# A nanobody against the LlaBIII specificity domain

Our target was a bacterial protein annotated as containing the C-terminal specificity domain of the Type ISP restriction-modification enzyme LlaBIII, and the sequence may represent just one domain. The site was largely helical, with flanking loops, and mixed hydrophobic side chains with charged ones.

Target sequence: MLHSPSYREKYKEFLKIDFPRVPYPTIETFWQLVELGSQLRQIHLLESPVVTEYITSYPVDGDNIVDKPTYKGGKVYINKEQYFDNVPEVAWNFYIGSYQPAQKWLKDRKGRELGFEDILHYQKIIVALTETDRLMREIDKIEF

Starting nanobody: EVQLVESGGGLVQAGGSLRLSCVASGISADEAFMAWYRQPPGNERDWVATIVNNLIIYADSVKGRFTVSRDNAKNTLYLQMNSLEPEDTATYYCWDFLENIWGQGTLVTVSS

Computed backbone of the complex, before any changes:
Amino acid sequence: MLHSPSYREKYKEFLKIDFPRVPYPTIETFWQLVELGSQLRQIHLLESPVVTEYITSYPVDGDNIVDKPTYKGGKVYINKEQYFDNVPEVAWNFYIGSYQPAQKWLKDRKGRELGFEDILHYQKIIVALTETDRLMREIDKIEF
Amino acid sequence: EVQLVESGGGLVQAGGSLRLSCVASGISADEAFMAWYRQPPGNERDWVATIVNNLIIYADSVKGRFTVSRDNAKNTLYLQMNSLEPEDTATYYCWDFLENIWGQGTLVTVSS
Repeated sequence: MLHSPSYREKYKEFLKIDFPRVPYPTIETFWQLVELGSQLRQIHLLESPVVTEYITSYPVDGDNIVDKPTYKGGKVYINKEQYFDNVPEVAWNFYIGSYQPAQKWLKDRKGRELGFEDILHYQKIIVALTETDRLMREIDKIEF
Repeated sequence: EVQLVESGGGLVQAGGSLRLSCVASGISADEAFMAWYRQPPGNERDWVATIVNNLIIYADSVKGRFTVSRDNAKNTLYLQMNSLEPEDTATYYCWDFLENIWGQGTLVTVSS
């Protein structure tokens, strides 16, 4: 049943996702991966500035100058007064390679004024990291 | 300071193959959130593929024909393009999501 070469080809083509650690799955696991693959495609929408649904807000007007970024209670402060709200801790601490992108992005902009597009882009970064973390955890639950 | 440079484009006949390279500089080898886009002549940029850590996601139009890979030692992202069709004619760009930086592009022309 699961050893059909045609099944293996369809699985790879249908998901359009490279799962290097995923072995030859059962039928039930196959449908779970199809569902996760559908959710992973939604992440690529964060590459488009017009179709992203944000989970964070940026409620305080100010000079938008980045000073010393800090995380406290779901808020990422860019300076003493201004912050992004509703930032999941998993996104703040998420690693890509050796770096934490949510932290590094702000640290690299110390002393700079964030423009409107920068603020929107940071909110996209947080959504992307949050969703990536969630989907990677769901994939890990599908053990073979 | 941060730069992305694409190369490997050229003229190829339909059914042929090309491998594009995107060399990153000023960005560490752990830039795992990157993508390939393409812009056909006279059209807007279309998404091609994204790499996030060990996950690679492809657009439906390139499914099974294109493969993304990365060589961290060379700080390079690759796009292997097989079974090329005239509709694949475009300028191909790599993009770093976190820095929101684009390369200058490399032209791929697929003739029938």

Positions are numbered sequentially along each chain, without an antibody numbering scheme. Every structure and effect here was computed, by predicting the complex and scoring its interface, and none was measured. At each step a script mutated the baseline, the best design up to that point, and the variant was compared with it.

## Hydrophobic contacts across the three CDRs

We began with L98R in CDR3, which was predicted to diminish binding sharply. The leucine had rested against target P101 and I125, with its backbone hydrogen-bonded to target W105. With arginine, the complex could not be modelled reliably. A likely reason is that a charged group gives up its water on entering such a nonpolar patch and gets little in return.

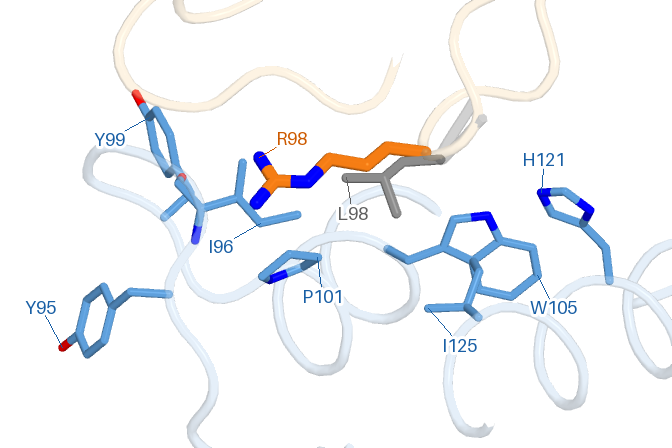
L98R laid onto the earlier design's pose near target P101, W105 and I125, with the old side chain gray, the new one orange and target residues blue. These views use one predicted model apiece and draw its polar contacts as dashes; only those that persist from model to model count as bonds in the text.

Step 2 was F33Y in CDR1, and its predicted effect was strongly negative. The phenylalanine had touched target I96 and A128, whereas the tyrosine variant found no convincing placement. Tyrosine adds only a hydroxyl, so we might infer that the spot lacked either room or a hydrogen-bond partner for it.

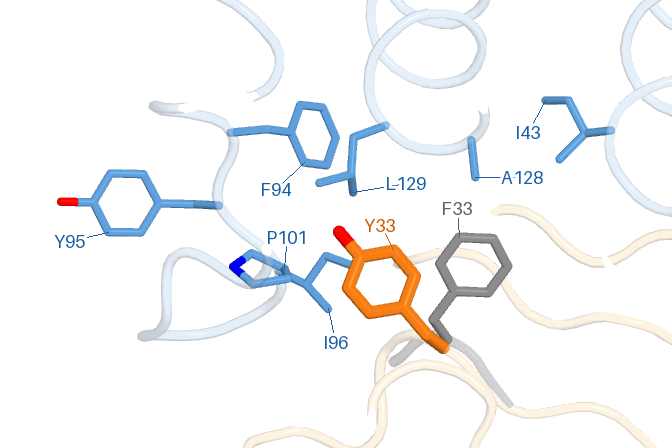
F33Y laid onto the earlier design's pose, near target I96 and A128.

In CDR2, V52T was far inferior by the score. The valine had leaned on target T132, and with threonine the binding mode became uncertain. The two side chains are almost the same shape, but one methyl becomes a hydroxyl, which suggests that nonpolar character mattered here.

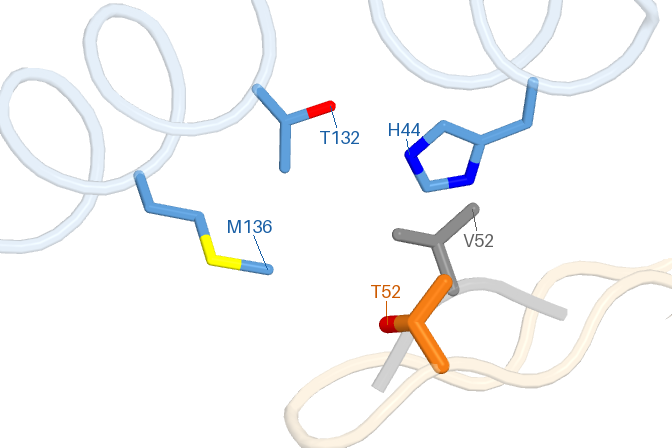
V52T beside target H44, T132 and M136.

Step 4 combined D30T/T50R/E99Q and was predicted to be highly deleterious. Binder D30 had touched target G97 and hydrogen-bonded to S98, while binder T50 had only grazed target H44. Binder E99 had formed a salt bridge with target R109, despite lying near the like-charged D108. No dependable complex emerged. Losing the acids or adding a bulky arginine could each have hurt, and the step could not separate them.

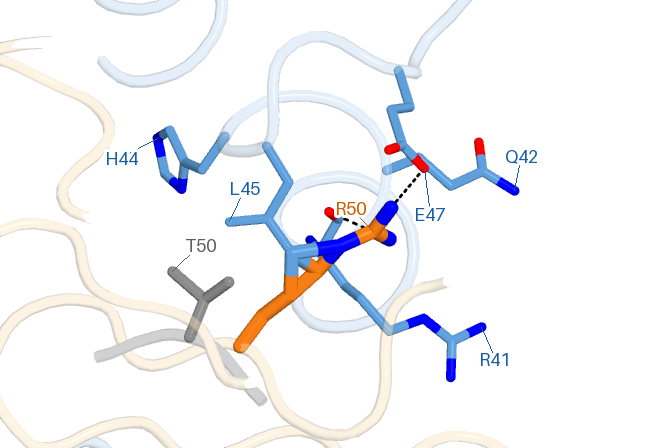
T50R among target R41, H44 and E47.

For F33L/N54A/I57S, the predicted effect was negative. These mutations removed the ring that met target I96 and A128, an asparagine at the fringe of target D18, and an isoleucine lying against target L40 and R41. The variant's placement was unreliable. All three side chains became smaller, so lost packing is a plausible cause, though no single mutation could be blamed.

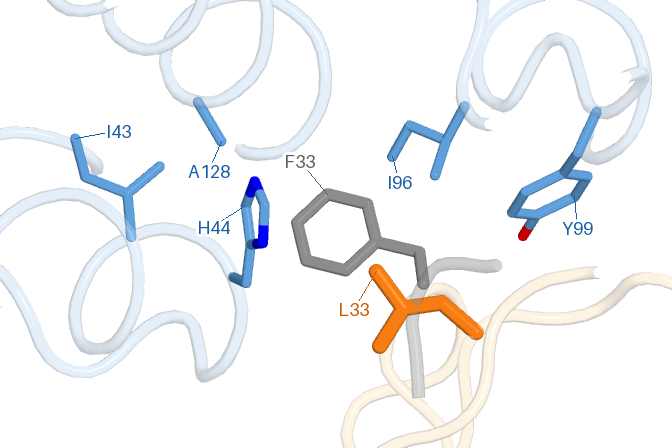
F33L near target H44, I96 and A128.

Step 6, L98F, was predicted to boost binding. Phenylalanine kept the leucine's contacts with target P101, I125 and W105, reached further to I96 and L129, and added a backbone hydrogen bond to H121. In CDR1, binder E31 took over from D30 in bonding to target S98. The larger ring seemed to fill the nonpolar patch more completely, which also fitted the result with arginine. L98F entered the baseline.

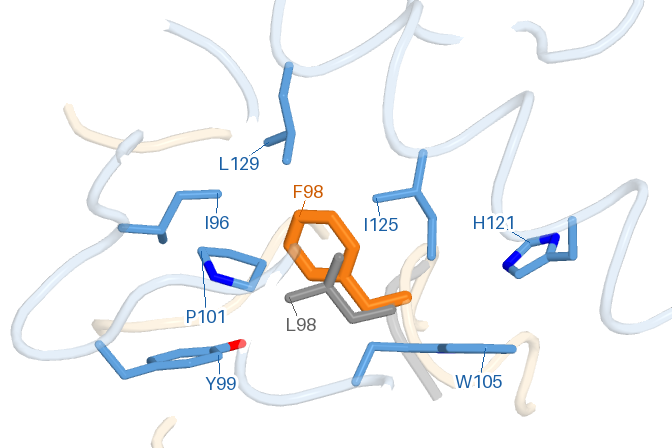
L98F surrounded by target I96, P101, W105, I125 and L129.

## CDR2 and the target surface around M136

N53G came next and was predicted to be deleterious. The asparagine had nestled against target I96 and M136, while glycine kept only a faint touch on I96. Neighbouring contacts rearranged, with binder F33 and V52 meeting target H44 and binder W47 moving from H44 to R41. Removing the side chain probably left a gap and may have loosened the loop, so the baseline kept its asparagine.

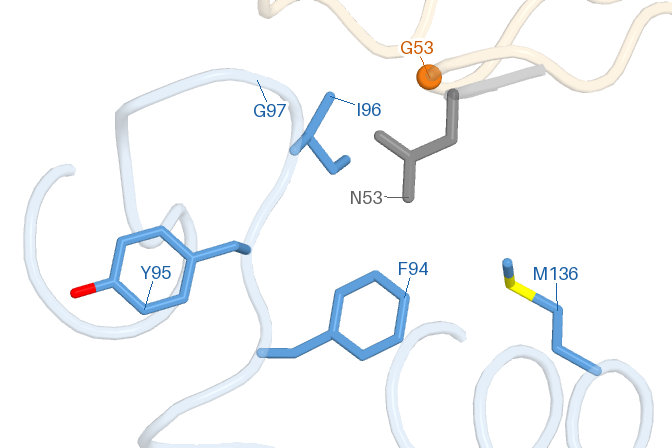
N53G near target Y95, I96 and M136.

Step 8, N53Q/F97L/N100D, proved superior by the score. Glutamine, one methylene longer than asparagine, held on to target I96 and M136 and gained a hydrogen bond to the backbone of target Y95. In CDR3, L97 kept the backbone bond to target H121 and the contacts with K124 and I125, but gave up the ring's packing against H121 and A128. Binder D100 lay against H121, as the asparagine had.

The whole nanobody also shifted. Its L55 met target L135, while its W47 left target H44, and the backbone bonds from binder I56 to target D18 and from binder F98 to target H121 disappeared. The glutamine's new bond is an attractive explanation, but the credit belonged to the set, and all three mutations were carried forward.

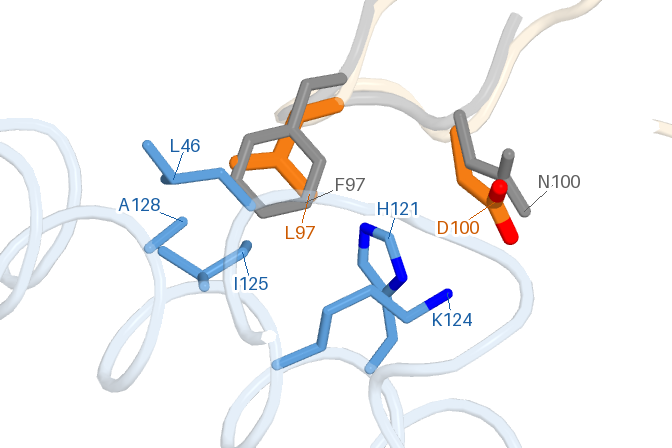
F97L and N100D near target H121, K124, I125 and A128.

With N54R, the predicted effect was positive. The asparagine had only brushed target D18 and M136, whereas arginine formed a salt bridge with target D140. Its length and charge apparently turned a marginal position into a useful one. R54 joined the baseline.

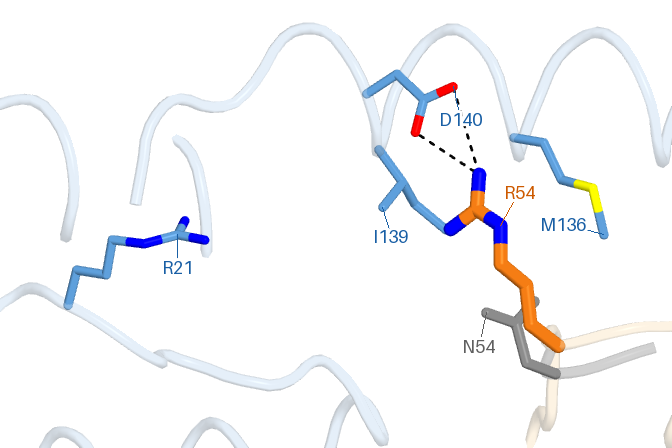
N54R near target M136, I139 and D140.

## CDR3 along the helix bearing H121

Step 10, D100E, was predicted to be about neutral. Glutamate still touched target H121 and now formed a salt bridge with K124, and binder F98 regained its backbone bond to H121. Elsewhere, binder T50 lost its hydrogen bond to the backbone of target L46, binder Q53 left target F94, and binder W95 left target P49. The gains and losses may have cancelled, a reminder that a new salt bridge need not improve the whole interface. D100 stayed.

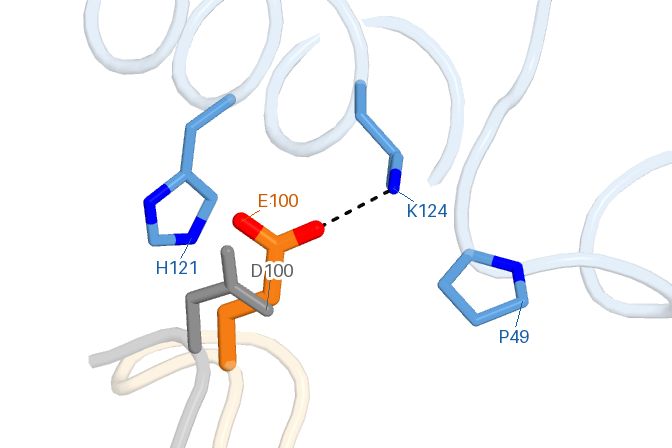
D100E beside target H121 and K124.

T50N/L55H/L97W was predicted to diminish binding severely. In the baseline, binder T50 bonded to the backbone of target L46, binder L55 rested on target L135, and binder L97 lay along target K124 and I125. The variant could not be placed with any assurance. Tryptophan may have been too bulky, or histidine too polar for a leucine partner, but the causes were entangled.

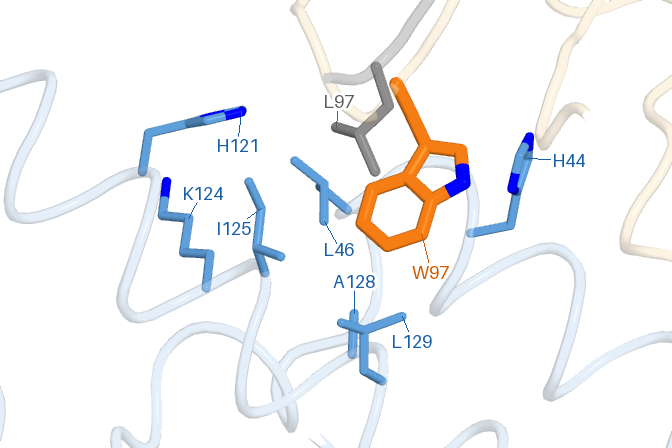
L97W near target L46, H121, K124 and I125.

Step 12, Q53I/I57K/L97F, came out far inferior by the score. Isoleucine at 53 still touched target I96 and M136, but lost F94 and had no polar group for the backbone of Y95. Binder position 57, previously at the edge of target L46 and L135, now placed a lysine against I17. Phenylalanine at 97 broadened its packing to include target L46, H121 and A128.

The nanobody shifted, gaining some contacts but pulling its E31 from target Y99 and its Y37 from target P49. Extra packing around one residue evidently did not make up for the other changes. Since these mutations came together, the step did not establish that leucine beats phenylalanine at 97.

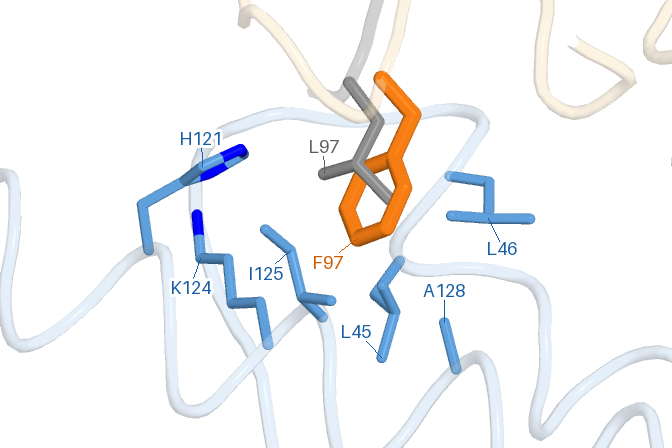
L97F among target L46, H121, K124, I125 and A128.

The predicted effect of E31D/Y58K/F98L was strongly negative. Aspartate at 31 kept its hold on target Y99 and bonded to the backbone of S98. Binder position 58, which had scarcely met target K16, now made a backbone-to-backbone bond with it. Leucine at 98 touched target Y99, P101 and I125 but no longer reached I96 or L129. In the framework, Y37 lost target S48 and P49, and W102 also left P49. The result agreed with the advantage of phenylalanine in step 6, although the other mutations may have contributed.

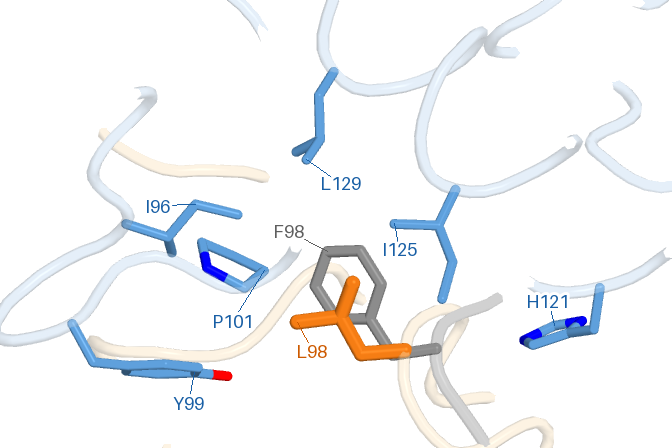
F98L near target I96, P101, I125 and L129.

On its own, L97V was predicted to be very deleterious. Leucine had spanned target K124 and I125 while its backbone bonded to H121, and with valine no trustworthy arrangement appeared. Valine is shorter and branches closer to the backbone, so it may have fallen short of the helix or strained the loop.

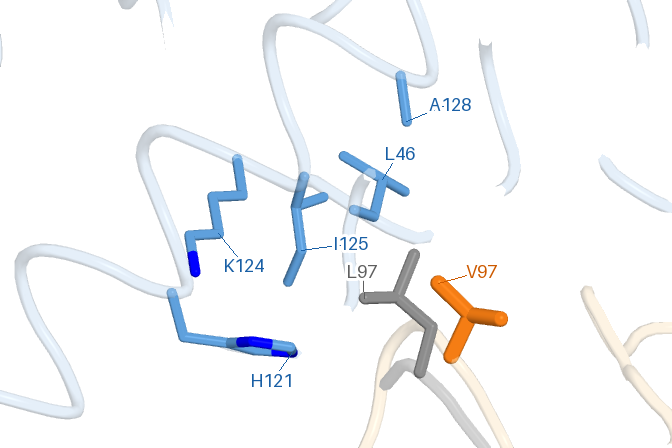
L97V near target H121, K124 and I125.

## CDR2 between target I96 and D140

Step 15, V52W, was predicted to diminish binding greatly. The valine had sat against target I96 and T132, and the tryptophan variant gave no credible model of the complex. Together with the threonine result, this suggested a snug site that suits a small, nonpolar side chain.

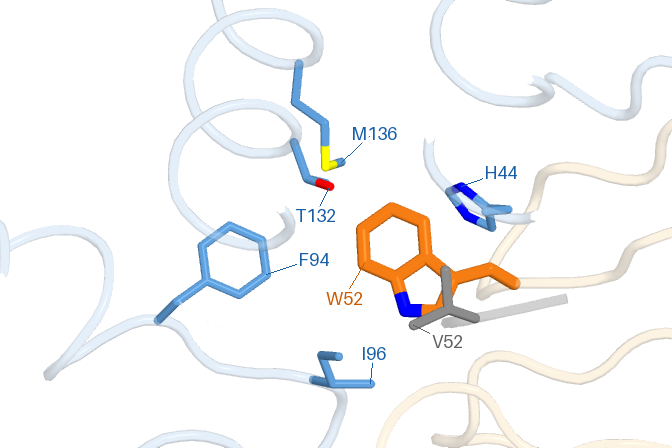
V52W among target I96, T132 and M136.

D30E/V52I/Y58R was inferior by the score. Binder position 30 remained at the margin of target I96, and isoleucine at 52 kept the valine's partners, I96 and T132. Arginine at 58 traded a glancing contact with target K16 for a hydrogen bond to the backbone of L15. Binder E31 gained contact with target I96, while binder Y37 lost its bond to the backbone of target S48. These modest changes did not clearly explain the decline.

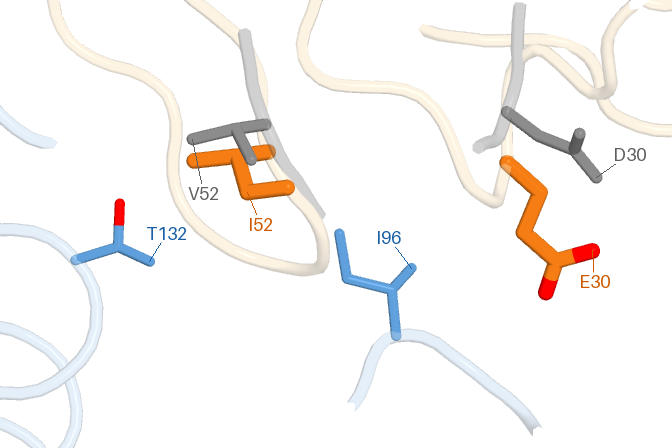
V52I and D30E near target I96 and T132.

For R54P, the predicted effect was negative. Proline touched target M136 but gave up the salt bridge with D140. Binder Q53 also lost target F94 and its bond to the backbone of Y95, and binder Y37 lost its bond to target S48. Beyond removing the charge, proline's rigid ring may have bent CDR2 enough to displace the neighbouring glutamine.

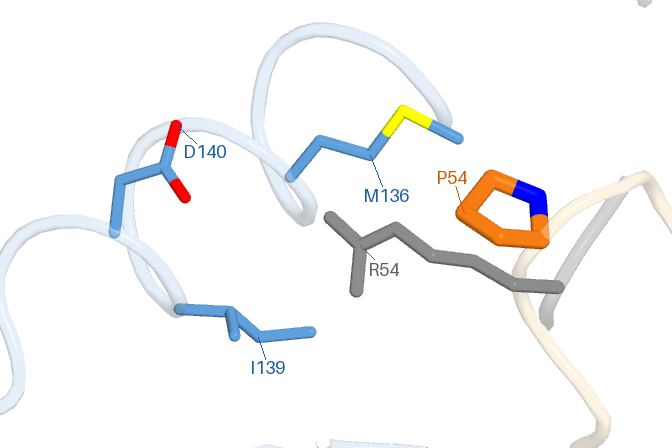
R54P near target M136, I139 and D140.

## What this target wants from a binder

The best design was the baseline from step 9, carrying N53Q/N54R/F97L/F98L's counterpart L98F/N100D, that is, Q53, R54, L97, F98 and D100. It was far superior to the start by the score, although its predicted interface was only moderately confident.

Final nanobody: EVQLVESGGGLVQAGGSLRLSCVASGISADEAFMAWYRQPPGNERDWVATIVQRLIIYADSVKGRFTVSRDNAKNTLYLQMNSLEPEDTATYYCWDLFEDIWGQGTLVTVSS

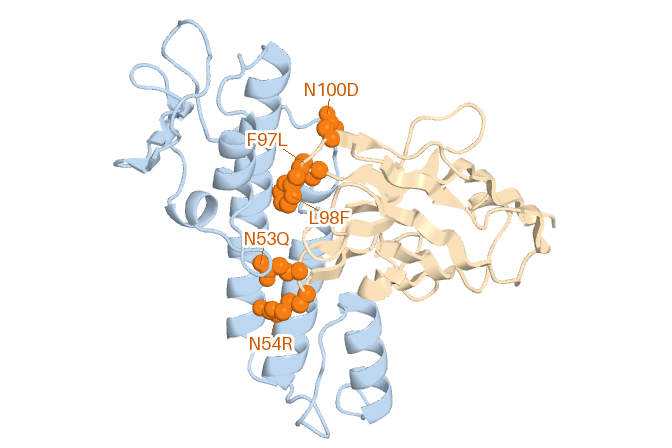
The whole final complex, with the target pale blue, the binder pale orange and side chains that differ from the start as orange spheres.

In CDR3, the predictions favored phenylalanine at 98, filling the patch formed by target I96, P101, I125 and L129. At 97 they supported leucine along target K124 and I125, with the backbone bonded to H121. Binder E99 paired with target R109, though it was never tested alone, and either acid served at binder position 100.

In CDR2, they favored a small, nonpolar valine at 52 against target I96 and T132, and arginine at 54 facing target D140. Glutamine at 53, adopted as part of a set, reached the backbone of target Y95. Around these, binder F33 met target L46 and A128, binder E31 held target Y99, and framework Y37, W47 and W102 lay along target E47 to P49.

The predictions argued against arginine at binder position 98, valine at 97, tyrosine at 33, threonine or tryptophan at 52, glycine at 53 and proline at 54. Overall, they favored closely fitted hydrophobic side chains at the center, with polar ones long enough to reach their partners without disturbing the contacts nearby.